Minibinder variants against a DUF1799 protein

A tryptophan on a loop, just ahead of a helix bearing a histidine and two cysteines, marks one edge of this site on a DUF1799 domain-containing protein from Burkholderiales. The sequence used may be a single domain of that protein, and the binder is a helical miniprotein of 94 residues. Every structure and binding outcome here comes from prediction, and none from measurement.

Target sequence: MRPSDFPEKDVEVWPEHVDACLLFCSVSTQWRVGMGGATGLDYPAVFATLDRMYRGKTDEQRDAIFADLQVIERAALEHLNESS

Starting binder sequence: SNNFTFQELLIIFIKYLQKYEKELKAKGSKIALKKAKEFAEIANFLKEVAAIPDPNEQLKALKKQAAEYKAEGAHKQFLLVSELIYQLQKEMAQ

Modelled complex:
């Protein structure tokens, strides 16, 4: 039996990808800045916010939201690089 | 204070949602295809908003969609659109 085979009505239909978008908006002012501009999100600020917003979720769920946030972070950095 | 304008947020979120739509379609499972349709629908809506030149008309479109998601019980989509309403209103106030 594989973990991916279980069907689900609660947590699995709840799109964690939307949670990552909401988290991104909450931390969008928390960027590290180097000589060439923004270099990435300030992860201590991200973790503090993630813990506050999603306290009721499991550690595994919060890790998944963070991983998706990093995908959004890369898209944001790509957009910034196109603009320069 | 945001590093990104409202238009930039829309572009970023559209790219992100379309990325996962494509990945879910490639997986092809029943659950994945259902999620892919949800991502396609919200990504298409955000593209429609991005095409509206007048911020007041953008706001009207967002509020209408939020009400529809709320009535459908689409709680997460409602929260995302509600956050975008907040971001647009904040930008318009500046």
């Amino acid at each position: 039996m594989r973990p991916s085979d279980f069907p689900e009505k609660d947590v699995e239909v709840w799109p964690e990808h939307v949670d990552a978008c909401l988290l991104f908006c909450s931390v969008s002012t928390q960027w590290r800045v180097g000589m060439g501009g923004a270099t990435g999100l300030d992860y201590p600020a991200v973790f503090a916010t993630l813990d506050r917003m999603y306290r009721g979720k499991t550690d595994e769920q919060r890790d998944a939201i963070f991983a998706d946030l990093q995908v959004i972070e890369r898209a944001a950095l790509e957009h910034l690089n196109e603009s320069s | 204070s945001n590093n990104f304008t409202f238009q930039e947020l829309l572009i970023i979120f559209i790219k992100y949602l379309q990325k996962y739509e494509k990945e879910l379609k490639a997986k092809g499972s029943k659950i994945a295809l259902k999620k892919a349709k949800e991502f396609a629908e919200i990504a298409n809506f955000l593209k429609e908003v991005a095409a509206i030149p007048d911020p007041n008309e953008q706001l009207k479109a967002l509020k209408k969609q939020a009400a529809e998601y709320k009535a459908e019980g689409a709680h997460k989509q409602f929260l995302l659109v509600s956050e975008l309403i907040y971001q647009l209103q904040k930008e318009m106030a500046q």

In the starting model, binder helix 1 lies across two helical stretches of the target, His17 to Cys25 and Asp68 to Glu82. The binder's opening loop reaches target Trp31, and its helix 4 meets target Val18, Asp19, Leu22 and Cys25.

Candidate 1 has asparagine in place of Glu8, a helix 1 residue that rests against target His79 and hydrogen bonds to it. The predicted effect on binding, judged against the starting design, is an improvement. Asn8 keeps both interactions. Elsewhere, binder Leu9 and Gln87 gain target Cys25 and binder Leu80 gains target Cys21, while binder Phe4 leaves target Ala76 and binder Leu79 leaves target Leu22. The shorter, neutral side chain may let the helices settle differently. Asn8 is carried forward.

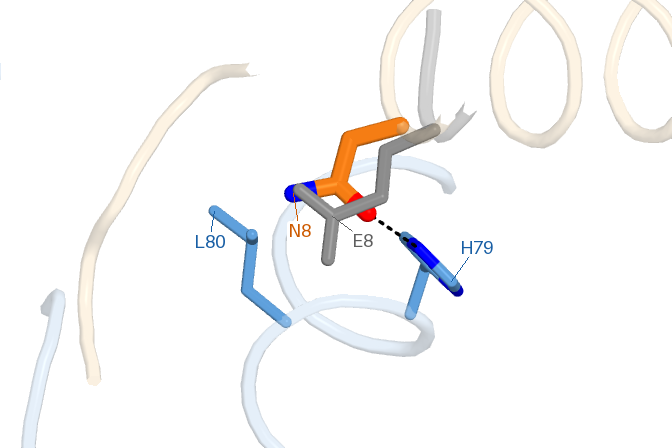
Asparagine in place of Glu8 near target His79 and Leu80, with the old side chain gray, the new one orange and target residues blue. The close-ups each come from a single predicted structure, whose polar contacts are dashed; some don't hold up in repeat predictions, and the text doesn't count them.

Candidate 2 has arginine in place of Gln87, which touches target Cys25 from helix 4. This variant is modelled to engage the target less strongly than the best design so far. Arg87 stays against Cys25 and adds hydrogen bonds to its backbone and to target Ser28, so the contacts do not explain the decline. Gln87 stays.

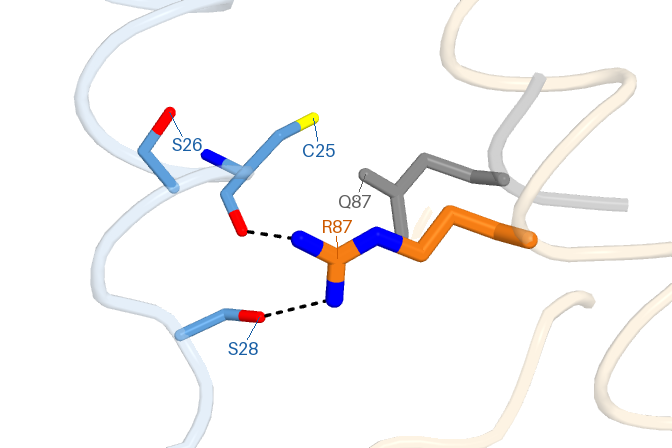
Arginine in place of Gln87, with target Cys25, Ser26 and Ser28.

Candidate 3 has phenylalanine in place of Ile12, which sits on helix 1 against target Phe24, Ala76 and His79. Flagging this mutation: predicted to be far looser than the best design so far. The model cannot place the binder reliably, leaving no new contacts to read. The ring is probably too large for the space between the target helices. The mutation is dropped.

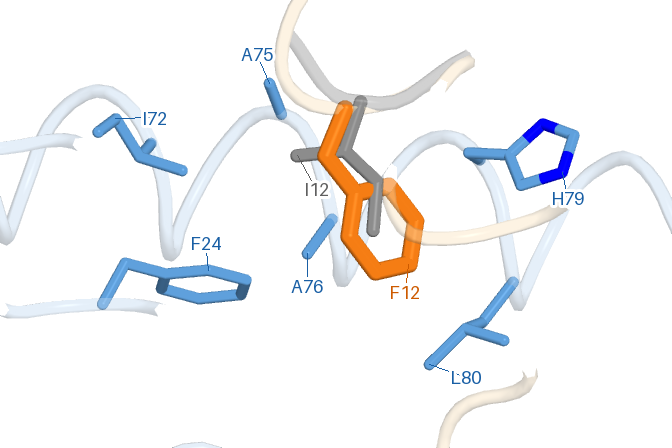
Phenylalanine in place of Ile12, with target Phe24, Ile72, Ala75, Ala76, His79 and Leu80.

Candidate 4 has glutamate in place of Tyr16, a helix 1 residue that hydrogen bonds to target His17 and lies among His17, Cys21, Val71 and Ile72. The computed binding outcome, compared with the best design so far, is a large loss. No dependable arrangement of the complex emerges. A likely cause is the exchange of a broad ring for a charge in a mostly nonpolar patch near target Asp68. Tyr16 stays.

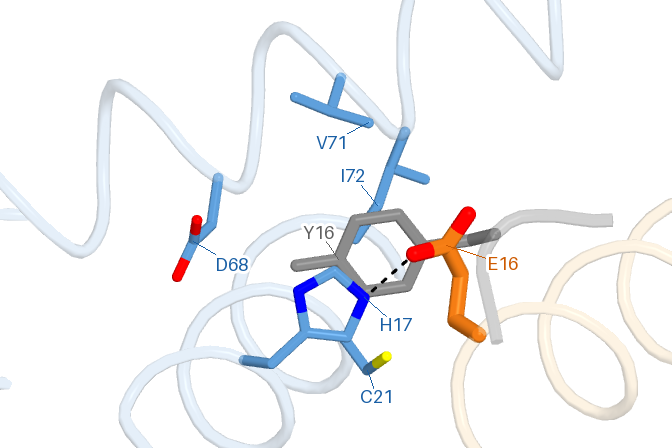
Glutamate in place of Tyr16, with target His17, Cys21, Asp68, Val71 and Ile72.

Candidate 5 has methionine in place of Glu83, which leans on target Leu22 and Cys25 from helix 4. The predicted effect on binding, judged against the best design so far, is a large reduction. The binder's position becomes uncertain. Methionine would seem to suit these nonpolar neighbours, and the earlier contacts offer no explanation. Glu83 stays.

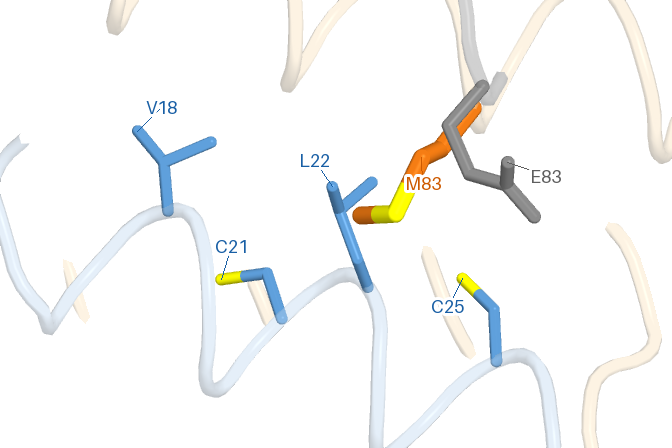
Methionine in place of Glu83, laid onto the earlier design's pose, with target Val18, Cys21, Leu22 and Cys25.

Candidate 6 has threonine in place of Ile12, the neighbour of target Phe24, Ala76 and His79. This variant is expected to engage the target more strongly than the best design so far. Thr12 keeps Phe24 and Ala76, gives up His79 and reaches target Ile72 and Ala75. Binder Phe4, Phe13 and Ile42 pick up target Ala76, Ile72 and Trp14, respectively. Together with the phenylalanine result, this suggests that a small side chain here lets helix 1 sit closer. Thr12 is carried forward.

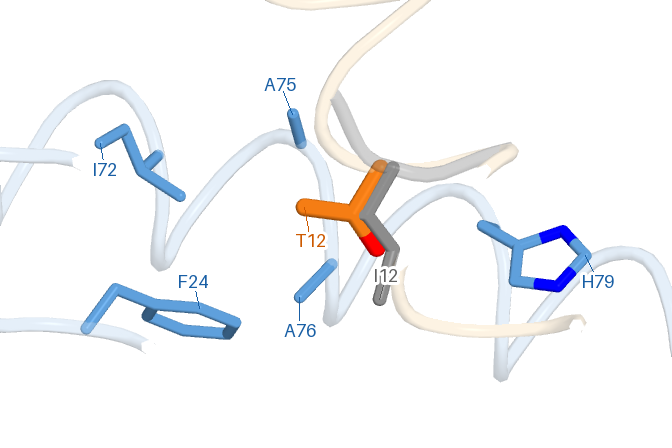
Threonine in place of Ile12, with target Phe24, Ile72, Ala75, Ala76 and His79.

Candidate 7 has leucine in place of Phe39, which contacts target Trp14 and His17 from helix 2. Flagging this mutation: in predicted binding, probably indistinguishable from the best design so far. Leu39 retains only Trp14, which binder Leu80 now also touches. The lost His17 contact may be minor, or offset by the new one. Phe39 stays.

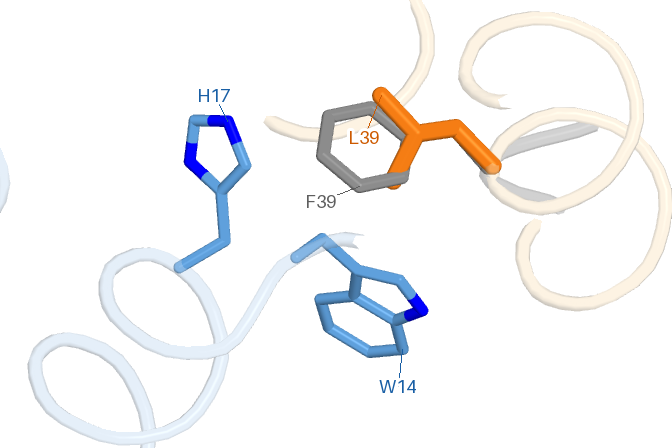
Leucine in place of Phe39, with target Trp14 and His17.

Candidate 8 has tyrosine in place of Leu24, a helix 1 residue with no consistent hold on the target. The computed binding outcome, set against the best design so far, is a gain. Tyr24 reaches target Val13. Binder Tyr16 and Tyr20 both settle against target Asp68, with Tyr16 adding a hydrogen bond to it. The longer side chain plausibly spans a gap to the target loop that leucine cannot. Tyr24 is carried forward.

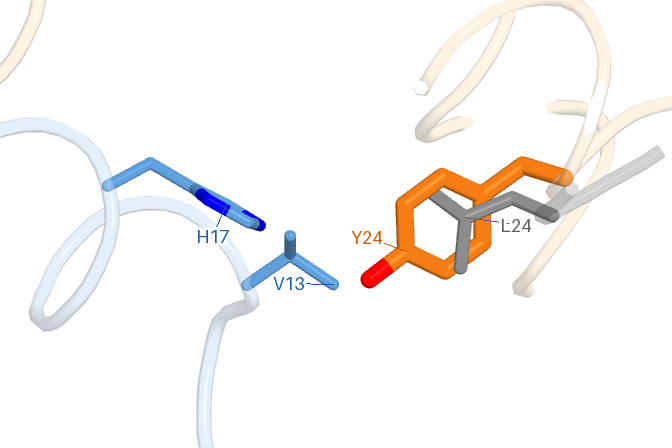
Tyrosine in place of Leu24, with target Val13 and His17.

Candidate 9 has tyrosine in place of Ile11, which touches target His79, and isoleucine in place of Tyr24, which touches target Val13. Their predicted effect on binding, judged against the best design so far, is a large reduction. Tyr11 still meets His79, but Ile24 makes no lasting contact. Target Asp68 loses its hydrogen bond from binder Tyr16 and its packing with binder Tyr20, although binder Lys15 gains a salt bridge to target Glu78. Lost reach at position 24 would fit the leucine result, but the two mutations are not separated. Both are dropped.

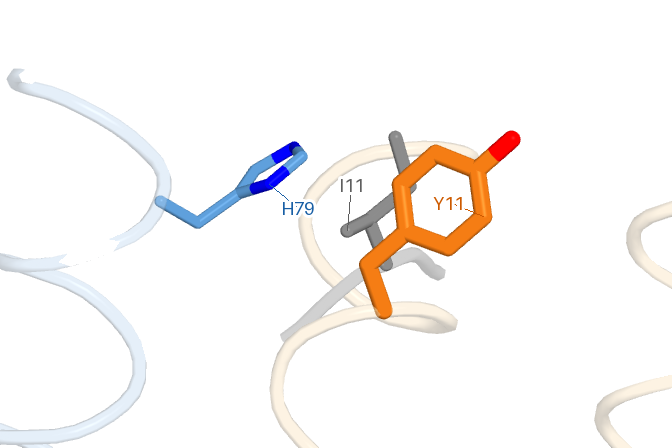
Tyrosine in place of Ile11, with target His79.

Candidate 10 has glutamate in place of Tyr20, a helix 1 residue that lies against target His17, Asp68 and Val71 and hydrogen bonds to Asp68. This variant is modelled to engage the target about as strongly as the best design so far. Glu20 touches His17 and hydrogen bonds to it, while binder Tyr16 loses its own bond there. The new carboxylate also sits near the like charge of Asp68. Gains and costs may roughly cancel. The mutation is not kept.

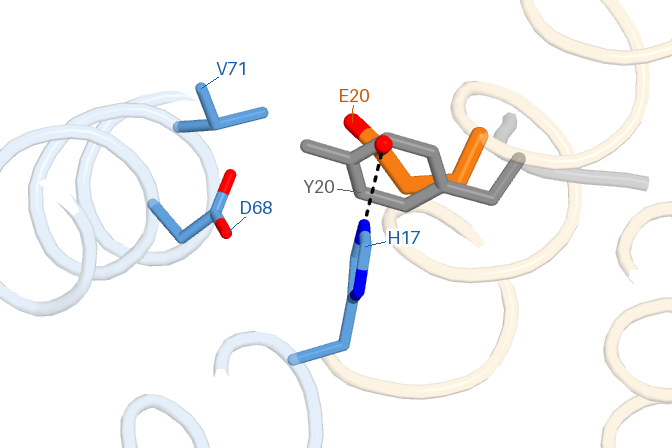
Glutamate in place of Tyr20, with target His17, Asp68 and Val71.

Candidate 11 has glutamine in place of Ile11, beside target His79, and tryptophan in place of Phe13, which sits on helix 1 among target Cys21, Phe24, Cys25 and Ile72. Flagging this pair: predicted to be much looser than the best design so far. Gln11 keeps His79, and Trp13 keeps the cysteines but loses Phe24 and Ile72. The larger indole may fit this nonpolar hollow poorly, though the glutamine could also contribute. Both are dropped.

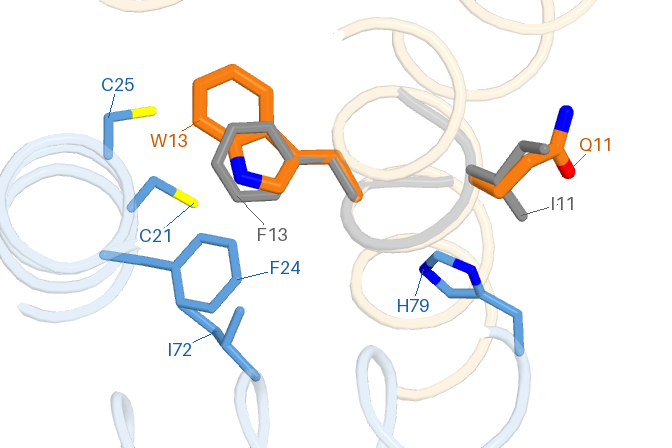
Tryptophan in place of Phe13 and glutamine in place of Ile11, with target Cys21, Phe24, Cys25, Ile72 and His79.

Candidate 12 has phenylalanine in place of Leu17, which only grazes target Trp14 from helix 1, and leucine in place of Tyr20, the partner of target His17, Asp68 and Val71. The computed binding outcome, relative to the best design so far, is a gain. Phe17 lies against target Trp14 and Cys21, Leu20 keeps only His17, and binder Lys76 parts from Trp14. Fuller nonpolar packing around Trp14 and His17 may be responsible, but neither mutation can be credited alone. Both are carried forward.

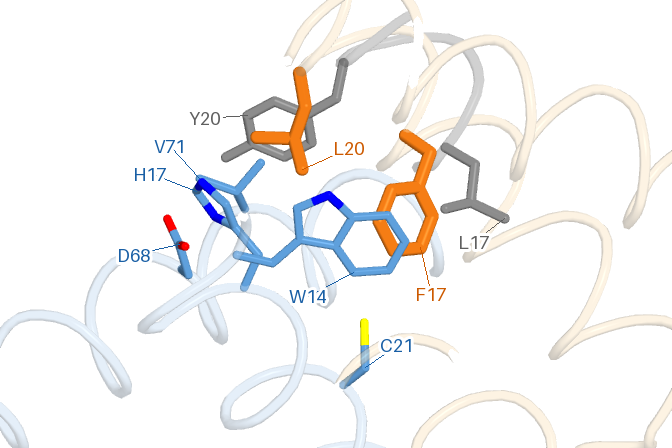
Leucine in place of Tyr20 and phenylalanine in place of Leu17, with target Trp14, His17, Cys21, Asp68 and Val71.

Candidate 13 has leucine in place of Phe4 and arginine in place of Lys76. From the opening loop, Phe4 touches target Phe24, Ser28, Trp31, Ala76 and Leu80; from helix 4, Lys76 touches target Val18 and forms a salt bridge with Asp19. The predicted effect on binding, judged against the best design so far, is a reduction. Leu4 holds only target Phe24 and Leu80, whereas Arg76 keeps the lysine's partners and adds target Glu12, Trp14 and Pro15. The salt bridge from binder Lys15 to target Glu82 disappears. Losing the ring may cost more than arginine returns, although neither is tested alone. Both are dropped.

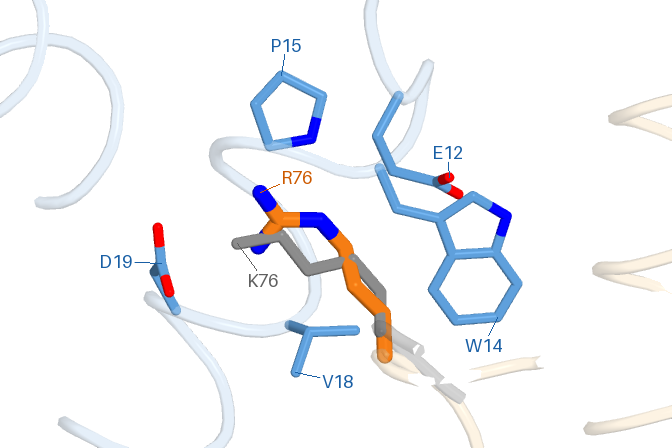
Arginine in place of Lys76, with target Glu12, Trp14, Pro15, Val18 and Asp19.

Candidate 14 has tryptophan in place of Leu9, which rests on target Phe24 and Cys25 from helix 1. This variant is expected to engage the target less strongly than the best design so far. Trp9 keeps both and adds target Ser28. However, binder Asn8 loses its hydrogen bond to target His79, binder Gln87 leaves Cys25, and binder Lys15 switches from target Glu82 to Glu78. The extra bulk seems to displace its neighbours. Leu9 stays.

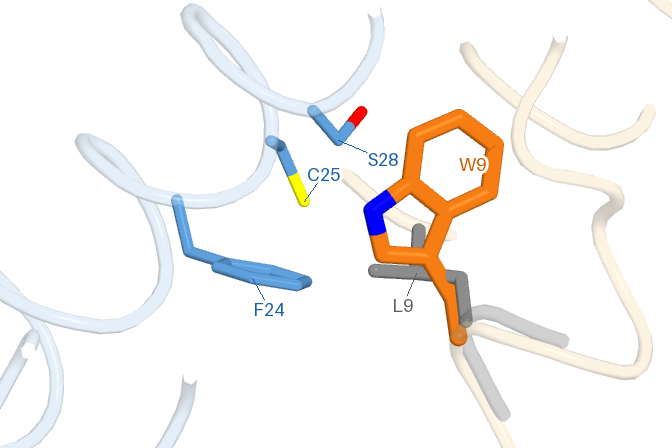
Tryptophan in place of Leu9, with target Phe24, Cys25 and Ser28.

Candidate 15 has methionine in place of Phe17, which contacts target Trp14 and Cys21. Flagging this mutation: computed to bind about as tightly as the best design so far. Met17 merely brushes Cys21, while binder Tyr24 gains packing against target His17. The ring at position 17 therefore appears dispensable, which cautions against crediting it alone for the gain in candidate 12. Phe17 stays.

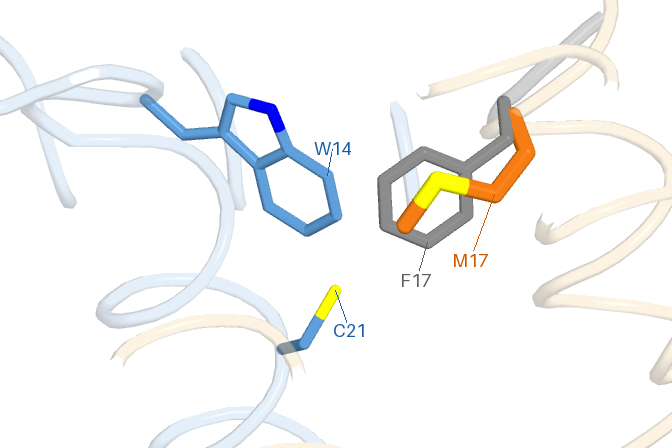
Methionine in place of Phe17, with target Trp14 and Cys21.

Candidate 16 has leucine in place of Ile42, which meets target Trp14 from helix 2. The predicted binding outcome, with the best design so far as the comparison, is a wash. Leu42 still meets Trp14, now joined by binder Glu38 and Lys76. Either isomer seems to give the indole an adequate nonpolar surface. Ile42 stays.

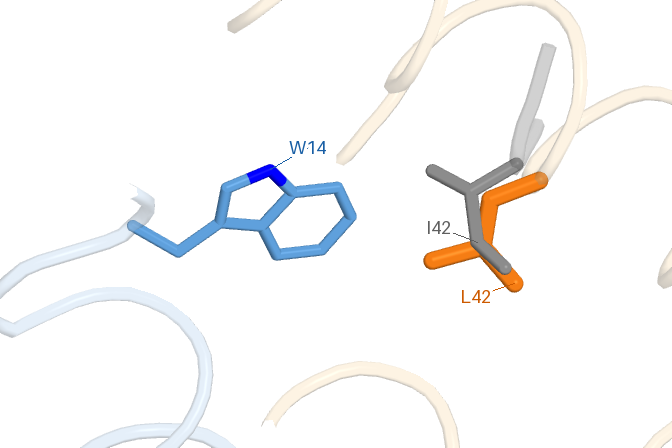
Leucine in place of Ile42, with target Trp14.

Candidate 17 has lysine in place of Ile11, beside target His79, and lysine in place of Tyr16, which hydrogen bonds to target His17 and Asp68 and covers Cys21, Val71 and Ile72. The predicted effect on binding, judged against the best design so far, is a large reduction. The model finds no trustworthy bound position. As with glutamate, a charge at position 16 probably cannot stand in for the ring, though Lys11 may share the blame. Both are dropped.

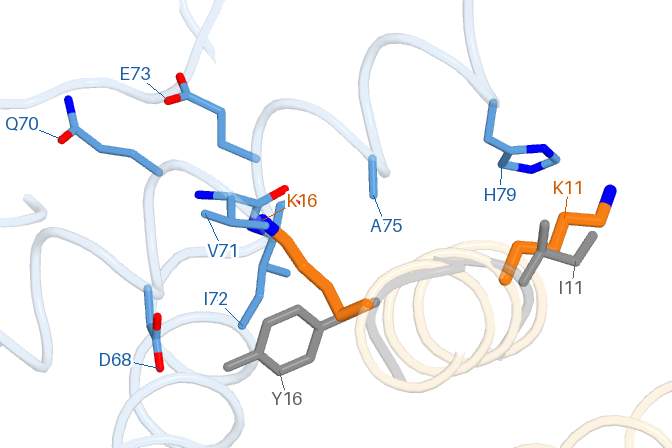
Lysines in place of Tyr16 and Ile11, laid onto the earlier design's pose, with target residues including Asp68, Val71, Ile72 and His79.

The best design overall is candidate 12, whose predicted binding is far better than that of the start. It carries asparagine in place of Glu8, threonine in place of Ile12, phenylalanine in place of Leu17, leucine in place of Tyr20 and tyrosine in place of Leu24, all on helix 1.

Final binder sequence: SNNFTFQNLLITFIKYFQKLEKEYKAKGSKIALKKAKEFAEIANFLKEVAAIPDPNEQLKALKKQAAEYKAEGAHKQFLLVSELIYQLQKEMAQ

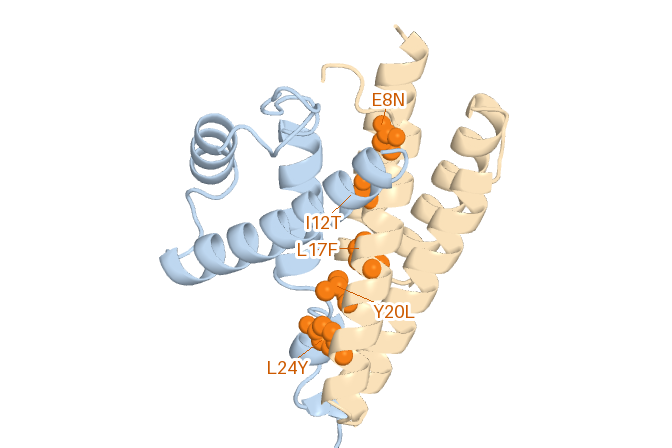
The whole final complex, with the target pale blue, the binder pale orange and the side chains that differ from the start as orange spheres.

The predictions favor a binder whose helix 1 fits closely over the target's nonpolar Cys21, Phe24, Cys25, Ile72 and Ala76. That means leucine at binder position 9, a small residue such as threonine at 12, phenylalanine at 13, and tyrosine at 16, where it also hydrogen bonds to target His17 and Asp68. At the edges they favor a short neutral amide at 8 for target His79, a tyrosine at 24 long enough to reach target Val13 or, as in the final model, to hydrogen bond to His17, and probably an aromatic ring at 4 beside target Trp31.

Around target Trp14 and His17 the predictions are more tolerant. They favor phenylalanine at binder position 17 paired with leucine at 20, but accept methionine at 17 and leucine at 39 or 42. On helix 4 they prefer Glu83 to methionine and Gln87 to arginine, with Lys76 left paired to target Asp19. They disfavor extra bulk at 9, 12 and possibly 13, and a charge at 16. Added contacts alone are a poor guide here, since several variants that touch more of the target at the mutated position are predicted to bind less well.